# Reading a nanobody interface: variants against 6-phosphogluconate dehydrogenase

The target is the NAD(+)-dependent, decarboxylating 6-phosphogluconate dehydrogenase (gndA) of Haloferax volcanii: MQLGVIGLGRMGRIVVDRVLDAGHEVVAFDLSAEAVAAAADAGAEPADSVADLVDRLGDDKRIWLMVPAGDAVDATLDDLDPHLDGDDVVVDGGNSHFEESVRRAEACSAAYLDCGTSGGPAGAELGFSLMVGGPQWAYDELTPVFDAVATGPDGHGHMGDSGSGHYVKMVHNGVEYALMQAYGEGFELLAEGRYDLDLESVAKTWNNGAVIRSWLLELCEEAFREEGSDLGDVDDHVAGGSTGTWTVQEALEQEVPVPLIYQSLAERFGSRADDRFSRRLANRLRYGFGRHEVARKDD

The starting binder is a 127-residue nanobody: QVQLVETGGGLVQPGGSLRLSCTASGFTFSKYAMNWVRQAPGKGLEWLSLISWSGGSTYYADSVKGRFTISRDNAKNTLYLQMNSLQPDDTAVYFCARTTYKENPFEGYSTYSFDSWGQGTQVTVSS

Co-folded model of the target and the binder:
Amino acid sequence: MQLGVIGLGRMGRIVVDRVLDAGHEVVAFDLSAEAVAAAADAGAEPADSVADLVDRLGDDKRIWLMVPAGDAVDATLDDLDPHLDGDDVVVDGGNSHFEESVRRAEACSAAYLDCGTSGGPAGAELGFSLMVGGPQWAYDELTPVFDAVATGPDGHGHMGDSGSGHYVKMVHNGVEYALMQAYGEGFELLAEGRYDLDLESVAKTWNNGAVIRSWLLELCEEAFREEGSDLGDVDDHVAGGSTGTWTVQEALEQEVPVPLIYQSLAERFGSRADDRFSRRLANRLRYGFGRHEVARKDD
Amino acid sequence: QVQLVETGGGLVQPGGSLRLSCTASGFTFSKYAMNWVRQAPGKGLEWLSLISWSGGSTYYADSVKGRFTISRDNAKNTLYLQMNSLQPDDTAVYFCARTTYKENPFEGYSTYSFDSWGQGTQVTVSS
Repeated sequence: MQLGVIGLGRMGRIVVDRVLDAGHEVVAFDLSAEAVAAAADAGAEPADSVADLVDRLGDDKRIWLMVPAGDAVDATLDDLDPHLDGDDVVVDGGNSHFEESVRRAEACSAAYLDCGTSGGPAGAELGFSLMVGGPQWAYDELTPVFDAVATGPDGHGHMGDSGSGHYVKMVHNGVEYALMQAYGEGFELLAEGRYDLDLESVAKTWNNGAVIRSWLLELCEEAFREEGSDLGDVDDHVAGGSTGTWTVQEALEQEVPVPLIYQSLAERFGSRADDRFSRRLANRLRYGFGRHEVARKDD
Repeated sequence: QVQLVETGGGLVQPGGSLRLSCTASGFTFSKYAMNWVRQAPGKGLEWLSLISWSGGSTYYADSVKGRFTISRDNAKNTLYLQMNSLQPDDTAVYFCARTTYKENPFEGYSTYSFDSWGQGTQVTVSS
């Protein structure tokens, strides 16, 4: 089939490449001329604008958005909407908050699919896991595209109504934060514990038959292979956290306890600070209560 | 090496018009999307408008839609902002900025960012 792709960052380019490799046709546009040229070199038909992309598509338009979350999605939809009708389908493959996706689905002239996309840059070789919300008929219509972009036939699924795709992806990221923290704590204990261990070997052994095997653990094995068991000069500052924050906010709103996800997010925030007011106060209180010598910053 | 130089600011009466220019050098201007951003006295930065590399797609903040027009001349490496129906609230320093992607290395999703800015040009709307 013919697919329009708007947004040719790293993941949008993976979508283009995989769809082309499956024998579909792509019309591609991006704000960057270099990104458009690169997609054209791979076999996509270049477009000069959103309007040009729409003009190159046939009837019953199928358009995949891979633009940054937020105002960019709304701006792109505003540009598209005069050219769309109820037989057209728009897929938001970006990282939008699920409530934004619900509102966009209600406003869009086309059928709107919110598609949570997991796998990151590895999706180029492995394909993605796709969590899709919106009308069942639109999901079914795009199955050939989802088959091409996903890791395999079971690598995509219709989650439910509008917003459910980005909702499920959000919760997946919350779980991911908790799992990363748990592996980190376990390997730290092994690294600083009583035995002199080869942590690459430990990760490899665990990932070959143990119940905690995972893709995350495979990445742990790779990290120890590349950096050594002490992780060399890898910094302990952990950036990010927006989707984990969304997960915690939703859990609080629904009154569903997610203490491991809460704690993993807090550990990320703590990793960004060297000098914590709370610890300085606690240390000072030890002097006031027990007359302990207070550790002071350099005179 | 990337340089963006805004010109065309000045004093104008309410209801008046002004045309800003931004001359680019040190990069291939025709390959980048470009923006106008402003900062009113005592306020934060406000994004106003974006134009695609070809000039074929333009986007505007609600606060300026219908009054401001972004355009570009790729042969002259110049970005423009035509500002009509100016009001005292439009008083600000106006900057042009070059768009780039900032990518999350783990998730792969991108955000827009500005990697280069001009020094700005002052626009004052006063009766």

Numbering runs sequentially along each chain, without an antibody scheme. Every structure here is a computed model, and every outcome is calculated from its interface rather than measured.

The site centres on a target loop carrying Asp30, Leu31 and Ser32. The binder surrounds that leucine with Ala33 from CDR1, Leu50 and Trp53 from CDR2, and Tyr112 from CDR3. Binder Trp53 also hydrogen-bonds to the backbone of target Asp30, and binder Tyr101 to its side chain.

Around this centre, binder Lys31, Ser54, Ser57 and Glu103 hydrogen-bond to the target backbone at Ala33, Asp48, Val50 and Arg10, respectively. Binder Tyr59 rests against a target helix at Ala75 and Asp79, hydrogen-bonding to the latter.

## 1. W53T+Y59K

Does W53T+Y59K disrupt the binder's association with the target?

Prediction: Yes, association is severely disrupted.

Binder Trp53 covers target Leu31, Ser32, Ala33 and Asp48, while Tyr59 lies on the helix. With threonine and lysine in their places, the binder cannot be positioned reliably. Losing two broad aromatic surfaces is a plausible cause, though their effects cannot be separated. The starting design stays.

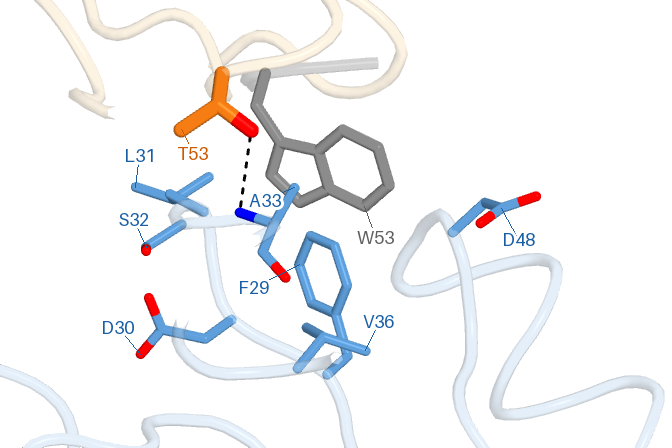
W53T beside target Asp30, Leu31, Ser32 and Asp48, with the old side chain gray, the new one orange and target residues blue. Here and below, any dashes link polar atoms that lie close in one sampled model; the text goes by what most predictions agree on, which may be fewer bonds.

## 2. L50R+F106W+E107T

Does the L50R+F106W+E107T variant gain or lose affinity compared with the starting design?

Prediction: It gains affinity.

Binder Phe106 only grazes target Gly120 and Pro121, whereas tryptophan hydrogen-bonds to target Glu176 and lies against Met180, Leu216 and Leu219. An indole suits such a patch, offering both a donor and a nonpolar face. Binder Arg50 keeps the contact with target Leu31, and Thr107 remains peripheral.

Elsewhere, binder Tyr109 gains a hydrogen bond to the backbone of target Gly93, and binder Tyr59 trades its bond to target Asp79 for contact with Leu31. No single change can take the credit, and all three carry forward.

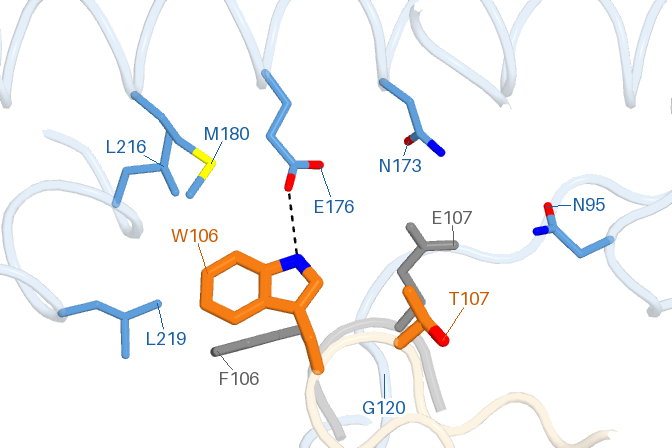
F106W+E107T with target Gly120, Glu176, Met180, Leu216 and Leu219.

## 3. W106Y

What's the verdict on W106Y?

Prediction: Neutral, with binding essentially unchanged.

Tyrosine keeps the hydrogen bond to target Glu176 but gives up the packing against Met180, Leu216 and Leu219. This suggests that the nonpolar patch contributes less than its appearance implies. The binder retains Trp106.

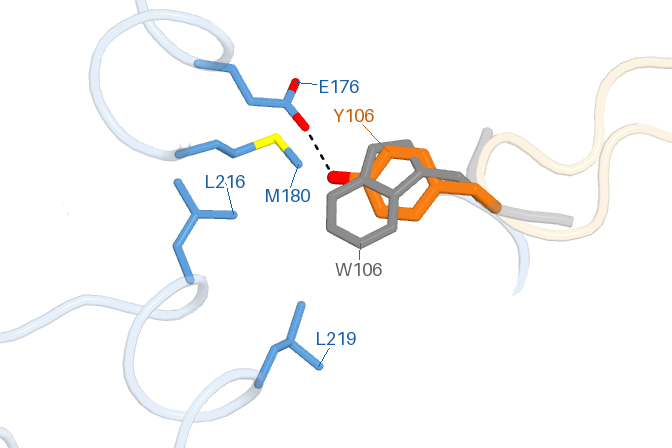
W106Y with target Glu176, Met180, Leu216 and Leu219.

## 4. A33F+R50I+S54Y+T111L

Might A33F+R50I+S54Y+T111L make this a weaker binder?

Prediction: Yes, a far weaker binder.

In the best design so far, binder Ala33 and Arg50 touch target Leu31, binder Ser54 bonds to the backbone of target Asp48, and binder Thr111 skims target Pro68. The variant has no trustworthy bound arrangement to inspect. Large rings replacing small side chains at 33 and 54 may crowd the interface. None of the changes is kept.

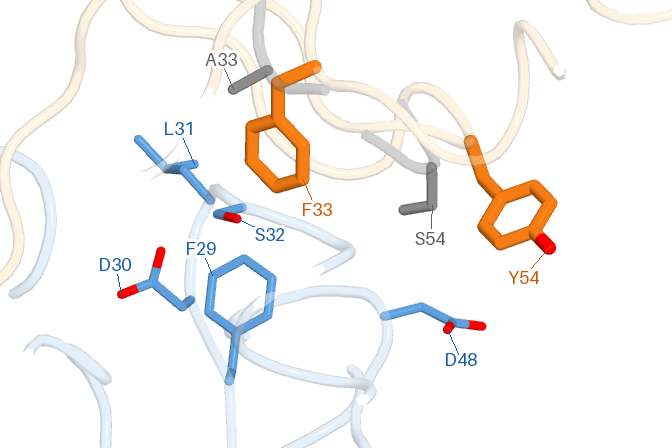
A33F+S54Y with target Phe29, Asp30, Leu31, Ser32 and Asp48.

## 5. A33W+W53E+W106N+T107F

Does A33W+W53E+W106N+T107F disrupt association with the target?

Prediction: Yes, association is badly disrupted.

The binder's placement is again uncertain, so any explanation rests on the old contacts. Binder Trp33 may be too large to fit beside target Leu31, and Glu53 would put negative charge near target Asp30 and Asp48. The changes at 106 and 107 could also contribute. The variant is dropped.

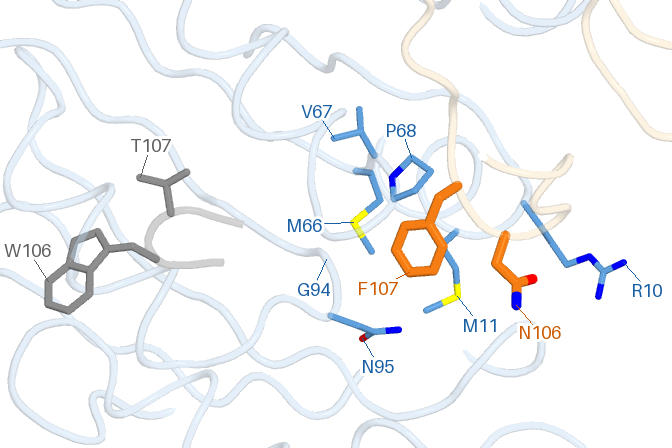
W106N+T107F, with the old binder overlaid on the new pose, near target Arg10, Met11, Met66, Pro68 and Asn95.

## 6. W106E+T111Y

Does W106E+T111Y gain or lose affinity relative to the best design so far?

Prediction: It loses affinity.

Binder Glu106 gives up tryptophan's contacts with target Glu176 and the nonpolar patch, and merely brushes Pro121. Binder Tyr111, like the threonine it replaces, hardly reaches target Pro68, so it adds bulk without a firm contact. Either change, or their combination, could be responsible, and neither is kept.

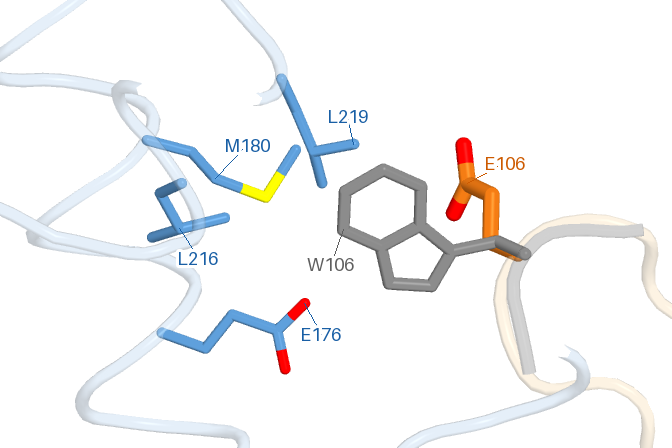
W106E with target Glu176, Met180, Leu216 and Leu219.

## 7. R50L+W106E+S110V+S116Y

What's the verdict on R50L+W106E+S110V+S116Y?

Prediction: Favourable, as binding improves.

Binder Leu50 again offers target Leu31 a nonpolar partner, and binder Val110 settles against target Pro68, which serine only skims. Binder Tyr116 makes no lasting contact. Binder Tyr59 leaves target Leu31 and recovers its bond to Asp79, while binder Lys65 loses a salt bridge to target Asp78.

Glu106 sacrifices the same contacts as in the previous variant, so they appear dispensable. Better nonpolar matching at 50 and 110 may explain the gain, but neither is tested alone. All four changes carry forward.

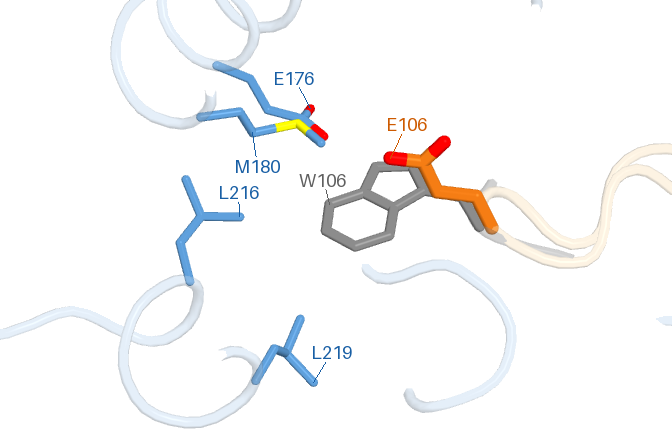
W106E in this variant, with target Glu176, Met180, Leu216 and Leu219.

## 8. T107Y+S113T+Y116V

Might T107Y+S113T+Y116V weaken the binder?

Prediction: Yes, it is much weaker.

Binder Tyr107 makes only glancing contacts, as threonine does, and positions 113 and 116 have no persistent partner before or after. The visible loss is at binder Tyr109, which no longer lies against target Met11 or bonds to the Gly93 backbone. The changes may shift CDR3 enough to unseat it. All are discarded.

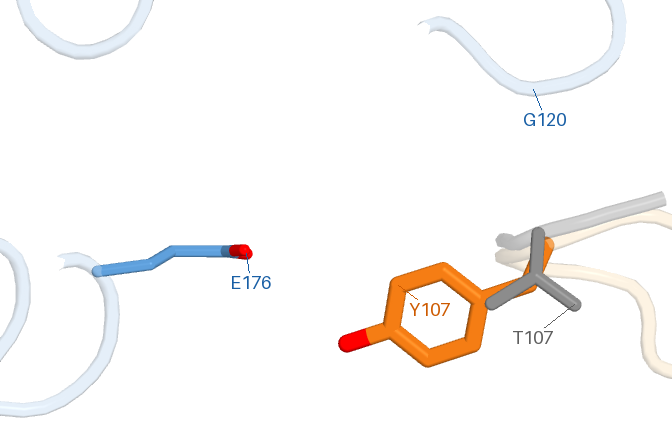
T107Y with target Gly120 and Glu176.

## 9. Y59W+V110R

Does Y59W+V110R disrupt association?

Prediction: No, association is largely unaffected.

Binder Trp59 keeps a hydrogen bond to target Asp79, adds one to the Ala75 backbone and reaches Leu31. Binder Arg110 exchanges packing against target Pro68 for contact with Gly9 and a salt bridge to Asp30.

Among the neighbouring shifts, binder Leu50 loses contact with target Leu31, binder Ser57 loses a bond to target Asp79, and binder Tyr101 stops packing against target Asp30. Gains and losses may cancel, and the variant is not adopted.

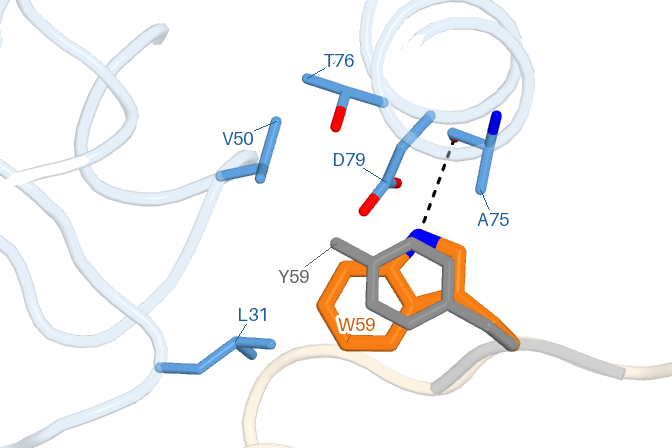
Y59W with target Leu31, Val50, Ala75, Thr76 and Asp79.

## 10. S30R+Y116V

Does S30R+Y116V gain or lose affinity against the best design so far?

Prediction: Neither; affinity is about conserved.

Binder residue 30 only grazes target Ala33, whether serine or arginine, and residue 116 still has no stable contact. Both seem too peripheral to matter much. The design stays as it is.

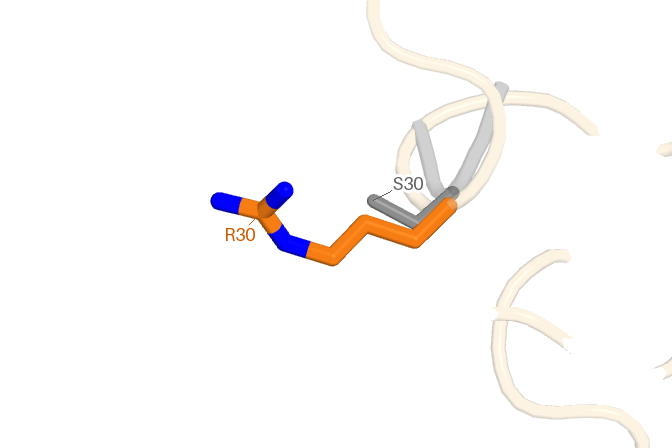
S30R, with no target residue near enough to draw.

## 11. S57T+T99L

What's the verdict on S57T+T99L?

Prediction: Mildly favourable, with slightly better binding.

Binder Leu99 reaches target Leu31, which threonine does not steadily touch. Binder Thr57 preserves the hydrogen bond to the target's Val50 backbone, although both it and Tyr59 lose their bonds to target Asp79. Fuller burial of Leu31 plausibly outweighs those losses. Both changes carry forward.

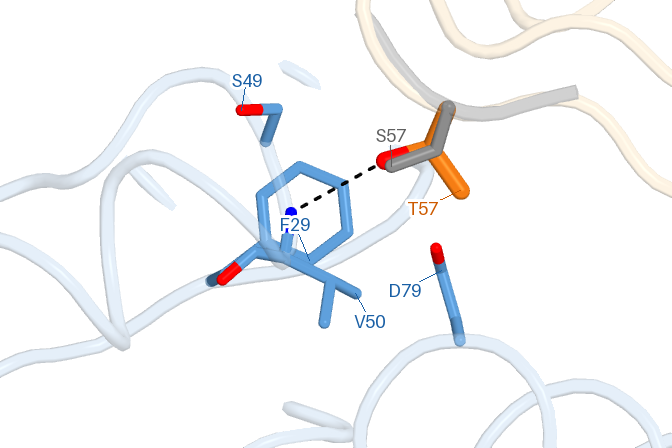
S57T with target Phe29, Ser49, Val50 and Asp79.

## 12. T57S+L99T+K102T

Might T57S+L99T+K102T make the binder weaker?

Prediction: Yes, a weaker binder.

The two reversions restore the bonds from binder Ser57 and Tyr59 to target Asp79 and remove position 99's contact with target Leu31. This fits the idea that covering the leucine is worth more than those bonds. Binder residue 102 has no regular contact in either form, so contacts cannot explain any part it plays. Thr57, Leu99 and Lys102 stay.

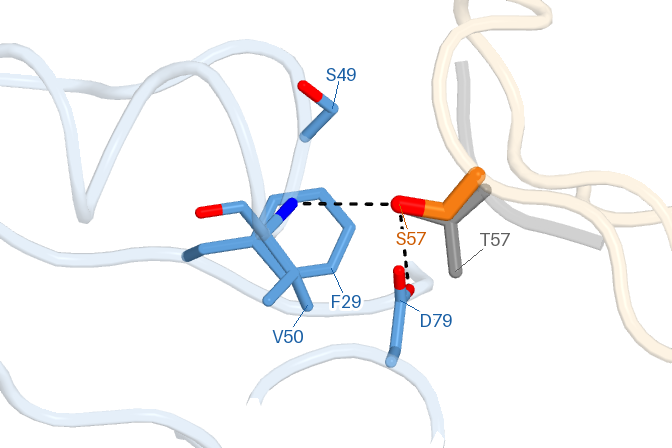
T57S with target Phe29, Ser49, Val50 and Asp79.

## 13. T57S+L99T+V110I

Does T57S+L99T+V110I disrupt association?

Prediction: Yes, though only slightly.

In the best design so far, binder Val110 only skims the target, whereas the longer isoleucine rests against target Gly9 and Pro68. Binder Tyr59 and Tyr101 gain bonds to target Asp79 and the Ser32 backbone, respectively. These additions may partly offset the loss of binder Leu99 from target Leu31. The variant is not kept.

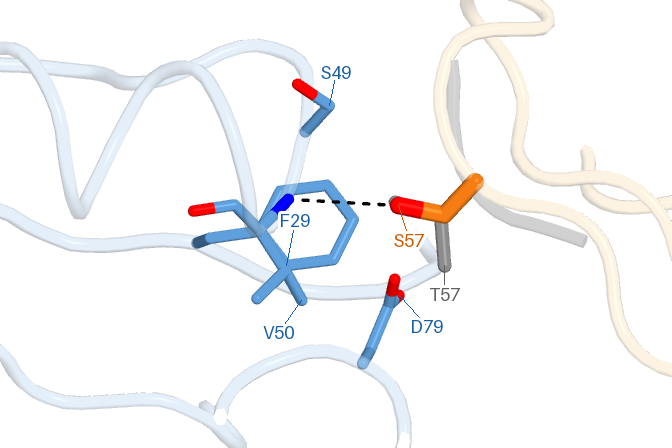
T57S in this variant, with target Phe29, Ser49, Val50 and Asp79.

## 14. S113T+Y116V

Does the S113T+Y116V variant gain or lose affinity?

Prediction: Neither; affinity stays about the same.

Neither position engages the target consistently before or after, and the changes are not adopted. Both also appear in variant 8, so their neutrality points to T107Y as the likely cause of that large loss, although the backgrounds differ a little.

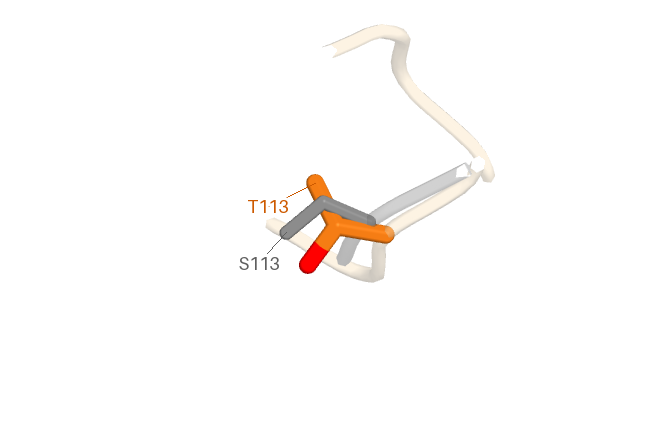
S113T, with no target residue close enough to show.

## What this target wants

The best design overall is variant 11: QVQLVETGGGLVQPGGSLRLSCTASGFTFSKYAMNWVRQAPGKGLEWLSLISWSGGTTYYADSVKGRFTISRDNAKNTLYLQMNSLQPDDTAVYFCARLTYKENPETGYVTYSFDYWGQGTQVTVSS

It differs from the start by S57T+T99L+F106E+E107T+S110V+S116Y and is predicted to bind far better, with a confidently modelled interface.

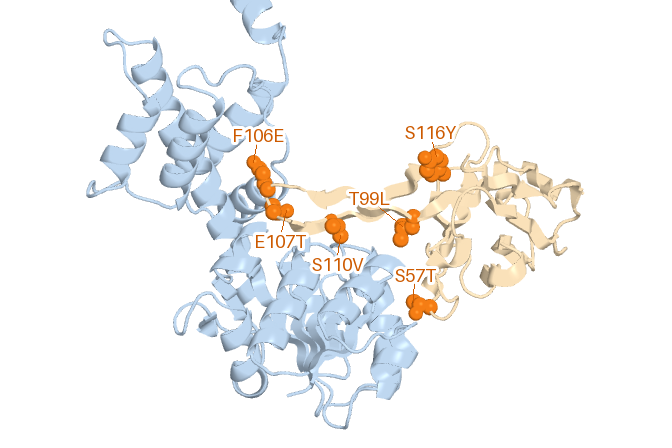
The final complex, with the target pale blue, the binder pale orange and side chains that differ from the start as orange spheres.

The predictions favour a nonpolar enclosure for target Leu31, built from a small binder Ala33, aliphatic Leu50 and Leu99, and aromatic Trp53 and Tyr112. Beside it, they favour small hydroxyl side chains at binder 54 and 57 to bond to the target backbone, and an aromatic ring at 59 against the helix.

In the favoured CDR3, binder Tyr101 hydrogen-bonds to target Asp30, and binder Glu103 forms a salt bridge with target Arg10. Binder Tyr109 lies against target Met11, Met66, Gly94 and Asn95 while bonding to the Gly93 backbone. Binder positions 30, 106, 110, 113 and 116 appear more tolerant.

The predictions argue against a bulky ring at 107 and, on the evidence of combined changes only, against enlarging 33 or 54 or removing the rings at 53 and 59. They favour keeping Leu31 covered and Tyr109 seated over simply adding hydrogen bonds.